Scientist: The target is subunit RPABC3 of DNA-directed RNA polymerases I, II, and III, from Pentapetalae: MPGLLFDDIFTVENLNPNGEKFDKVTRIAAQSEKHGILMHLDVNTEIYPMKEKEKFVMVLTPTLNWNETVGTGDDMQNEQKSLADKFEYIMHGLLYKISEDGSGSDVKVGVYASFGGLQMMLRVDPIHCTKFKVDQKLFLLIRKLP

The starting minibinder is: MSLKLLKKEDLEIKLGDKIVKGTLYIYKDDDGTILIHIFEPDQDVNIEELFNYFKKYFGFKDLVIVKK

In silico complex, binder last:
């Protein structure tokens, strides 16, 4: 998808991996099916329930308007072509930290974002995070898969 | 993080010429330093317009939108 910062399919591995017992927010630990990418993500599960072994698409993008194919003006009138129309749970927030860890050829990059206080940590290979910038505003979009 | 529901309110909001109904949820953390705003519209609606509306009229910097 042009203009996306990141997209992958994740499986929920654990809920509240540090033993936290929350009744309104759950920190999910999820892993990408294709690349073994790890994600921790805070979700308001009172409104958007998540359970172990559930699969979902996750997208990070700087903009929800992606219908730029003919340059029809990139205006709000193209509602049926908005990226968000394909998703169920949408958060807007700020990427506030990018860090590297590991040594030699096994370097991983941690990407950290906050969506009004709901945290995301994404641990990826450097090749998957070349588009990320600190202080970048972004949307996080989720859709569950059957 | 532990969140407490501060407010749950049914809203009717005007987006251009349309009236959009939905539910606004506001949560705070234990010490009140973090507020989380979630809007669940009752109908299909342009999501960017919703974000802009809540930024403009409610002052929300960040918002969660959950579609039914």
């Amino acid at each position: 998808m042009p203009g996306l910062l990141f997209d992958d399919i994740f499986t929920v591995e654990n809920l509240n991996p540090n033993g936290e017992k929350f009744d309104k927010v759950t920190r999910i630990a999820a892993q990408s099916e294709k690349h073994g990418i790890l994600m921790h993500l805070d979700v308001n599960t009172e409104i958007y329930p998540m359970k172990e072994k559930e699969k979902f698409v996750m997208v990070l993008t700087p903009t929800l308007n992606w219908n730029e194919t003919v340059g029809t003006g990139d205006d709000m009138q193209n509602e049926q072509k908005s990226l968000a129309d394909k998703f169920e749970y949408i958060m807007h927030g700020l990427l506030y930290k990018i860090s590297e860890d590991g040594s030699g050829s096994d370097v991983k990059v941690g990407v950290y974002a906050s969506f009004g206080g709901l945290q995301m940590m994404l641990r990826v290979d450097p090749i998957h995070c070349t588009k990320f910038k600190v202080d970048q505003k972004l949307f996080l979009l989720i859709r569950k898969l059957p | 993080m532990s969140l407490k529901l501060l407010k749950k309110e049914d809203l009717e909001i005007k987006l251009g010429d349309k009236i959009v109904k939905g539910t606004l949820y506001i949560y705070k953390d234990d010490d009140g330093t973090i507020l989380i705003h979630i809007f669940e519209p009752d109908q299909d609606v342009n999501i960017e317009e919703l974000f802009n509306y809540f930024k403009k009229y409610f002052g929300f910097k960040d918002l969660v939108i959950v579609k039914k």

Every structure here, and every gain, loss or neutral effect, is a computational estimate rather than a measurement.

Is complex formation favoured or disfavoured by the binder swaps E49T, I65M and K67E?

Colleague: Disfavoured, the predictions say, with no reliable pose. Originally, I65 and K67 in the binder's fourth strand pair backbones with target I90 and E88, while E49 makes no steady contact. K67 also hydrogen-bonds to the target backbone at A84, D85 and F87. Glutamate cannot donate those bonds, a plausible cause, though no swap is isolated.

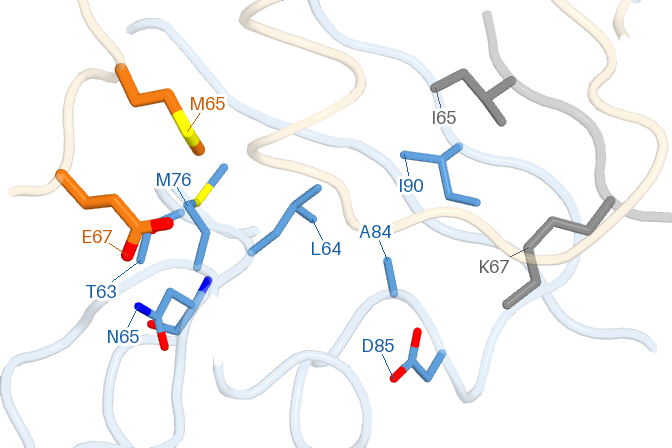
K67E and I65M are overlaid on the earlier pose near target L64, A84, D85 and I90, with old side chains gray, new ones orange and target residues blue. These views use one predicted model apiece and draw its polar contacts as dashes; some don't hold up in repeat predictions, and the text doesn't count them.

Scientist: True or false: I36R would cost the binder some binding.

Colleague: False; predicted binding is retained. In the third strand, isoleucine rests against target L118, whereas arginine touches target G117 and hydrogen-bonds to the G116 backbone. Lost packing elsewhere, including binder Y27 against target N44 and I47, may offset that bond. The start remains the running best.

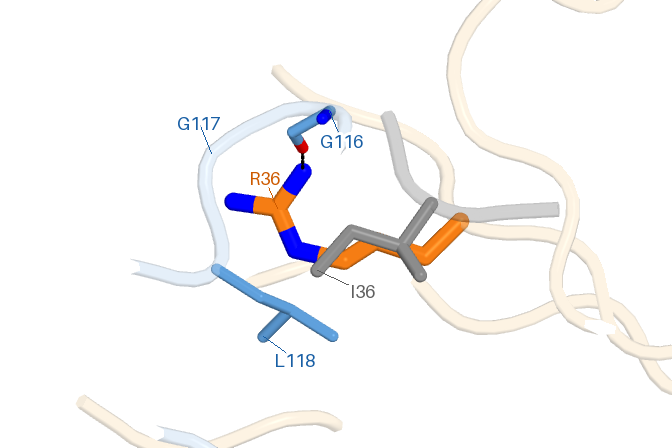
I36R is shown with target G116, G117 and L118.

Scientist: Does binding get worse or better with S2A, N46Q and K67P?

Colleague: Worse, as modelled, and the binder's placement becomes uncertain. Of the loop residues, S2 originally touches target F22 and N46 has no steady partner. Proline at 67 lacks both lysine's amine and a backbone NH, so it may disrupt strand pairing, but the other swaps could contribute.

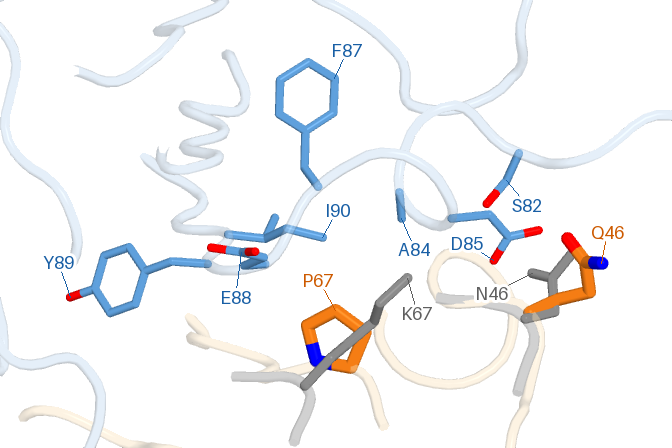
K67P and N46Q are shown with target A84, D85, F87 and E88.

Scientist: What does K61L do to affinity?

Colleague: Nothing meaningful; computed affinity holds steady. This loop position goes from grazing target H92 to hydrogen-bonding with it through the binder's backbone, which needs no particular side chain. The swap is not kept.

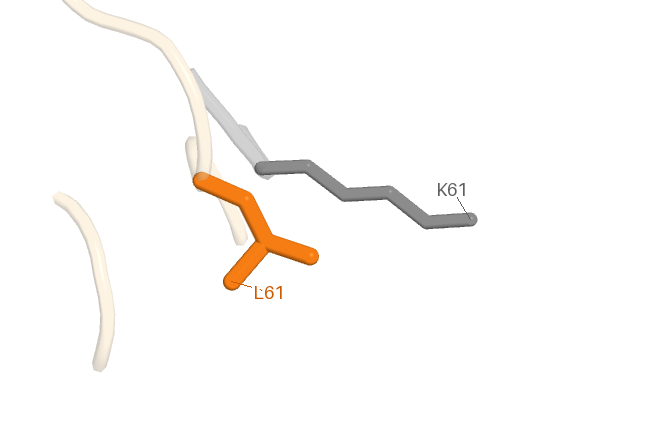
K61L is shown with no target residue nearby.

Scientist: Would V20I, G22A and F39V tighten or loosen the grip?

Colleague: Neither, by prediction. These positions in the second and third strands make no steady target contact before or after. Binder D62 gains a hydrogen bond to target H92, but the running best stands.

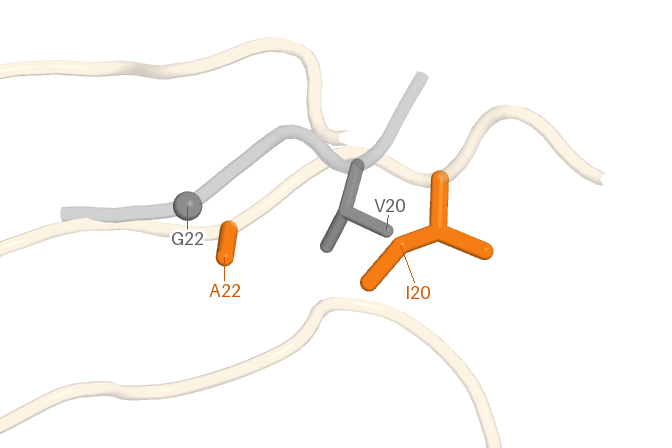
V20I and G22A are shown with no target residue nearby.

Scientist: After L3A, V66S and K67A, does the binder bind more or less avidly?

Colleague: Less avidly, the predictions suggest, without a dependable pose. Binder L3 originally lies against target V25, and binder V66 against target I47 and Y89. Shrinking or polarising these hydrophobic side chains while removing K67's amine plausibly weakens several anchors at once.

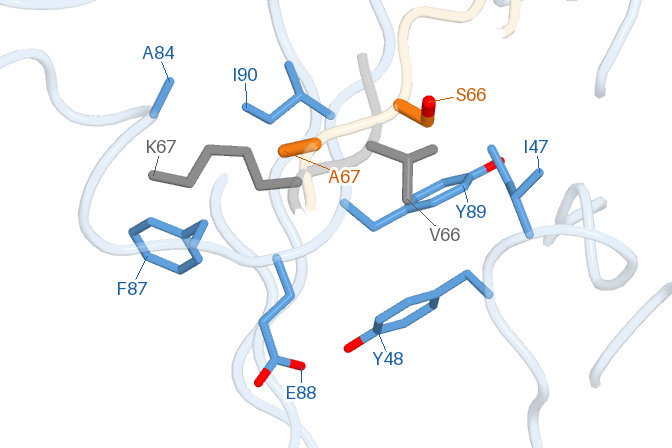
K67A and V66S are shown with target I47, A84, F87, E88 and Y89.

Scientist: Is complex formation favoured or disfavoured by L63I?

Colleague: Neither; modelled formation is unaffected. This loop residue trades its backbone bond to target H92 for glancing contacts with target I90, M91 and H92. Binder K61's backbone bonds to H92 instead, perhaps compensating. The swap is dropped.

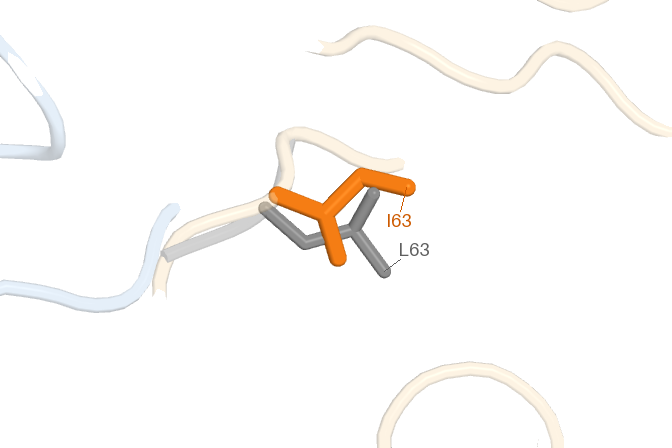
L63I is shown with no target residue close enough to draw.

Scientist: True or false: Y25D would cost some binding.

Colleague: True, predicted binding falls, and no trustworthy pose emerges. Y25, in the second strand, covers target I47. A short, charged aspartate probably suits that hydrophobic side chain poorly, especially beside the target's acidic E46.

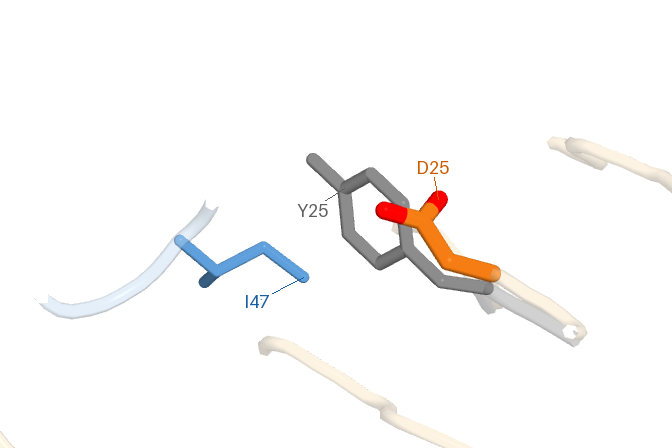
Y25D is overlaid on the earlier pose beside target I47.

Scientist: Does binding get worse or better with E40V?

Colleague: Better, as computed, making this the running best. The third-strand glutamate has no steady contact, and valine only brushes target I47. Removing a charge near that hydrophobic residue may matter more than the contact itself.

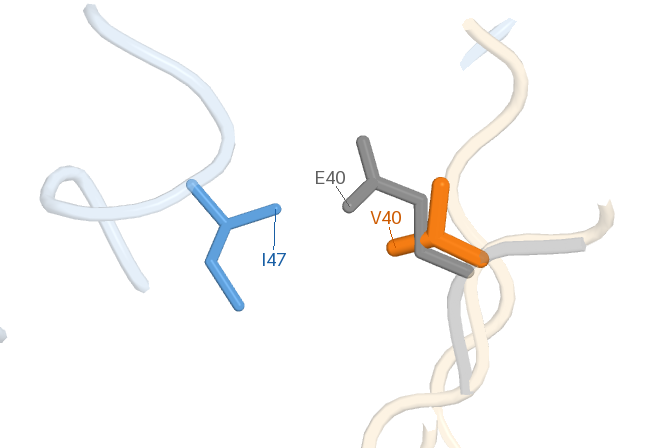
E40V is shown with target I47.

Scientist: What does adding F58E do to affinity?

Colleague: It raises predicted affinity and is carried forward. Neither side chain at this loop position steadily touches the target. Elsewhere, binder S2 and I47 gain hydrogen bonds to target D23 and D85 respectively, while binder K67 loses those to target A84 and F87. The contacts offer no clear explanation.

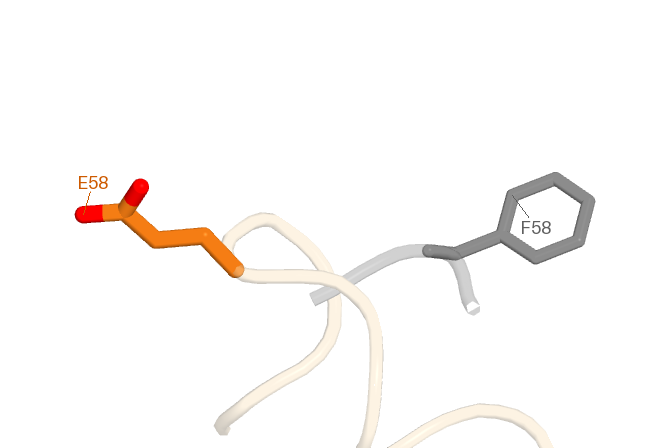
F58E is shown with the old binder overlaid on the new pose and no target residue nearby.

Scientist: Would I38L, F39V and Q43G tighten or loosen the grip?

Colleague: Tighten it, by prediction, and all three join the running best. Position 38 gives up target N44 and I47, V39 takes over against that isoleucine, and loop position 43 stays out of contact. Binder Y25 now also reaches target E46, and binder Y27 hydrogen-bonds to target N44, while binder I36 leaves target L118. The third strand may sit differently, though no single swap earns the credit.

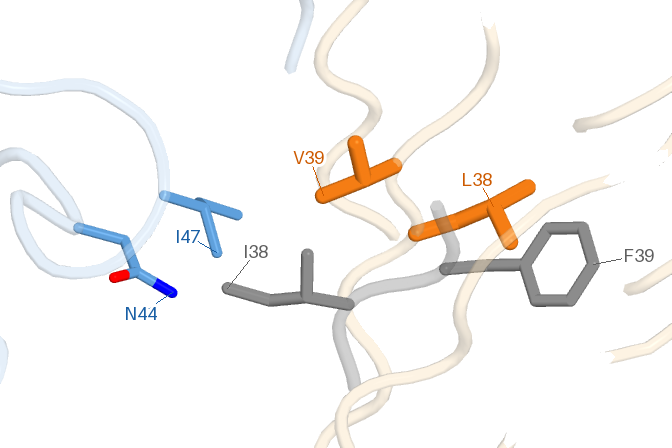
I38L and F39V are shown with target N44 and I47.

Scientist: After Y25Q, does it bind more or less avidly?

Colleague: Far less avidly, as modelled. Glutamine still touches target I47 but loses tyrosine's packing against target E46. Together with Y25D, this suggests that the site needs a broad aromatic face that smaller polar side chains cannot supply.

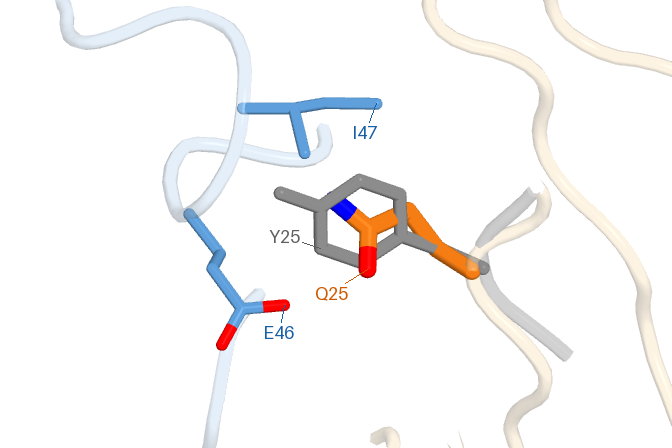
Y25Q is shown with target E46 and I47.

Scientist: Is complex formation favoured or disfavoured by Y25H, Y27H and E49R?

Colleague: Strongly disfavoured in the predictions. H25 only grazes target E46 and I47, and H27 loses tyrosine's hydrogen bonds to target N44 and E46. Helix position 49 still has no steady partner. Histidine may be too short to replace either tyrosine, although the effects cannot be separated.

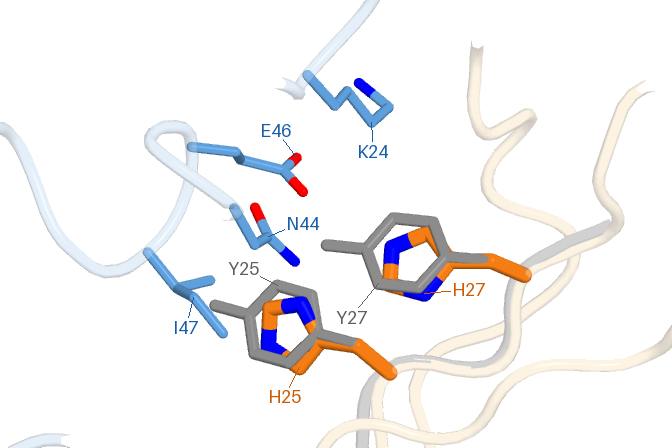
Y27H and Y25H are shown with target K24, N44, E46 and I47.

Scientist: True or false: H37F, F51W and I65Q would cost some binding.

Colleague: True, the computed loss is large, and the pose shifts. F37 reaches target I47, Y89, M91 and L118 but forfeits histidine's hydrogen bond to target N44. In the helix, W51 keeps target L64 and F139 and adds N65, but loses I90 and H92. Binder Q65 no longer pairs with target I90. The new hydrophobic contacts apparently cannot make up for these losses, whichever swap is responsible.

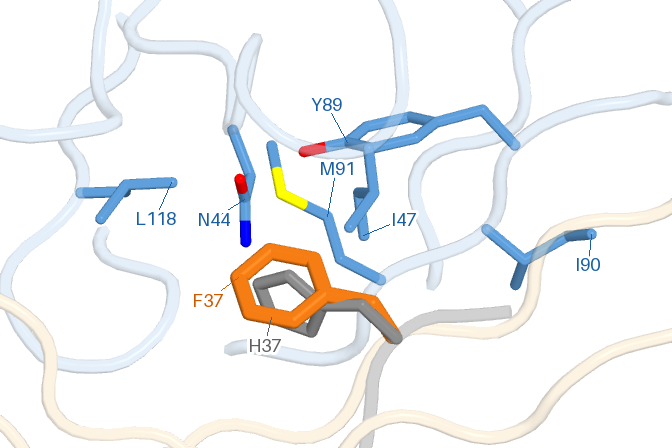
H37F is shown near target N44, I47, Y89, M91 and L118, with the old binder overlaid on the new pose.

Scientist: Does binding get worse or better with I36R on the current running best?

Colleague: Far better, as predicted, and it is kept. Neither residue at 36 makes steady target contact now. Binder H37 gains packing against target I47, while the binder's own I47 trades contact with target A84 for a backbone bond to D85. That hardly explains so large a gain, but the same swap is neutral in the starting design, so its value appears to depend on the intervening changes.

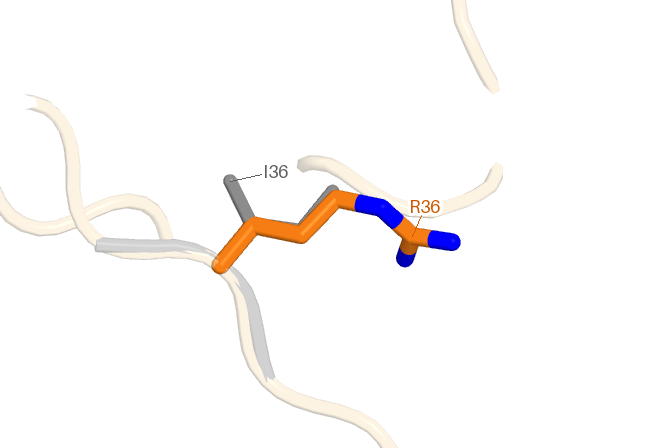
I36R is shown with no target residue nearby.

Scientist: What does K61Y do to affinity?

Colleague: It lowers expected affinity. Lysine's faint contact with target H92 disappears and the pose moves. Binder M1 leaves target G117 and L118 for F22, and binder S2 loses its bond to target D23, which binder L5 now engages. The harm therefore seems indirect, especially as leucine at 61 is tolerated in the starting design.

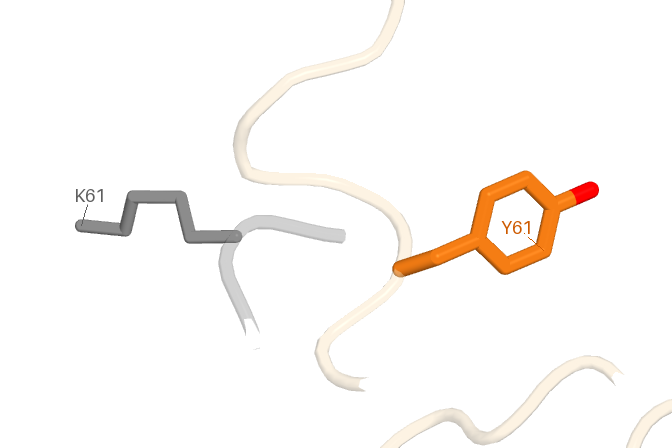
K61Y is shown with the old binder overlaid on the new pose and no target residue nearby.

Scientist: Would I65D tighten or loosen the grip?

Colleague: Loosen it greatly, by prediction, leaving no credible pose. Binder I65 bonds to target I90 through its backbone, yet the side chain can still matter: isoleucine favours a strand, whereas aspartate forms strands poorly and is costly to bury. The variants containing I65M and I65Q are also consistent with a preference for a branched hydrophobic residue.

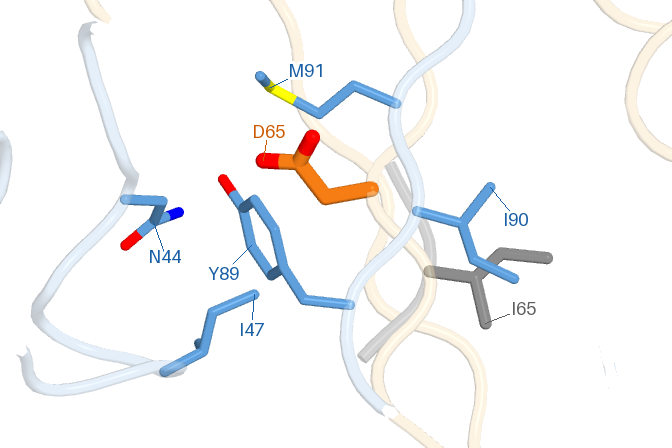
I65D is shown with target N44, I47, Y89, I90 and M91.

Scientist: Which design is best overall?

Colleague: The one carrying I36R, I38L, F39V, E40V, Q43G and F58E, predicted to bind far better than the start: MSLKLLKKEDLEIKLGDKIVKGTLYIYKDDDGTILRHLVVPDGDVNIEELFNYFKKYEGFKDLVIVKK

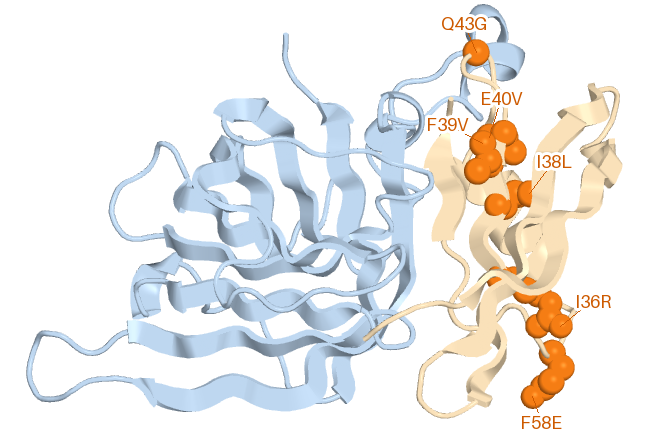
The final complex shows the target in pale blue, the binder in pale orange and the changed side chains as orange spheres.

Scientist: What does this target want from a binder?

Colleague: The predictions favour a strand that pairs with target E88 and I90, with isoleucine at binder 65, valines at 64 and 66 against target Y89, and lysine at 67 donating to the target's D85 backbone. Around target N44, E46 and I47, they favour binder tyrosines at 25 and 27, a hydrogen-bonding histidine at 37, and small hydrophobic residues at 39 and 40. Binder F51 covers target L64, I90 and F139, while binder S2 and L3 hold target D23 to V25. Binder R36 and E58 help without steady contact, R36 only in the later background.

They disfavour smaller polar residues at binder 25, aspartate at 65 and tyrosine at 61. Replacing binder Y27, H37, F51 or K67 also looks risky, though that evidence comes only from combined swaps.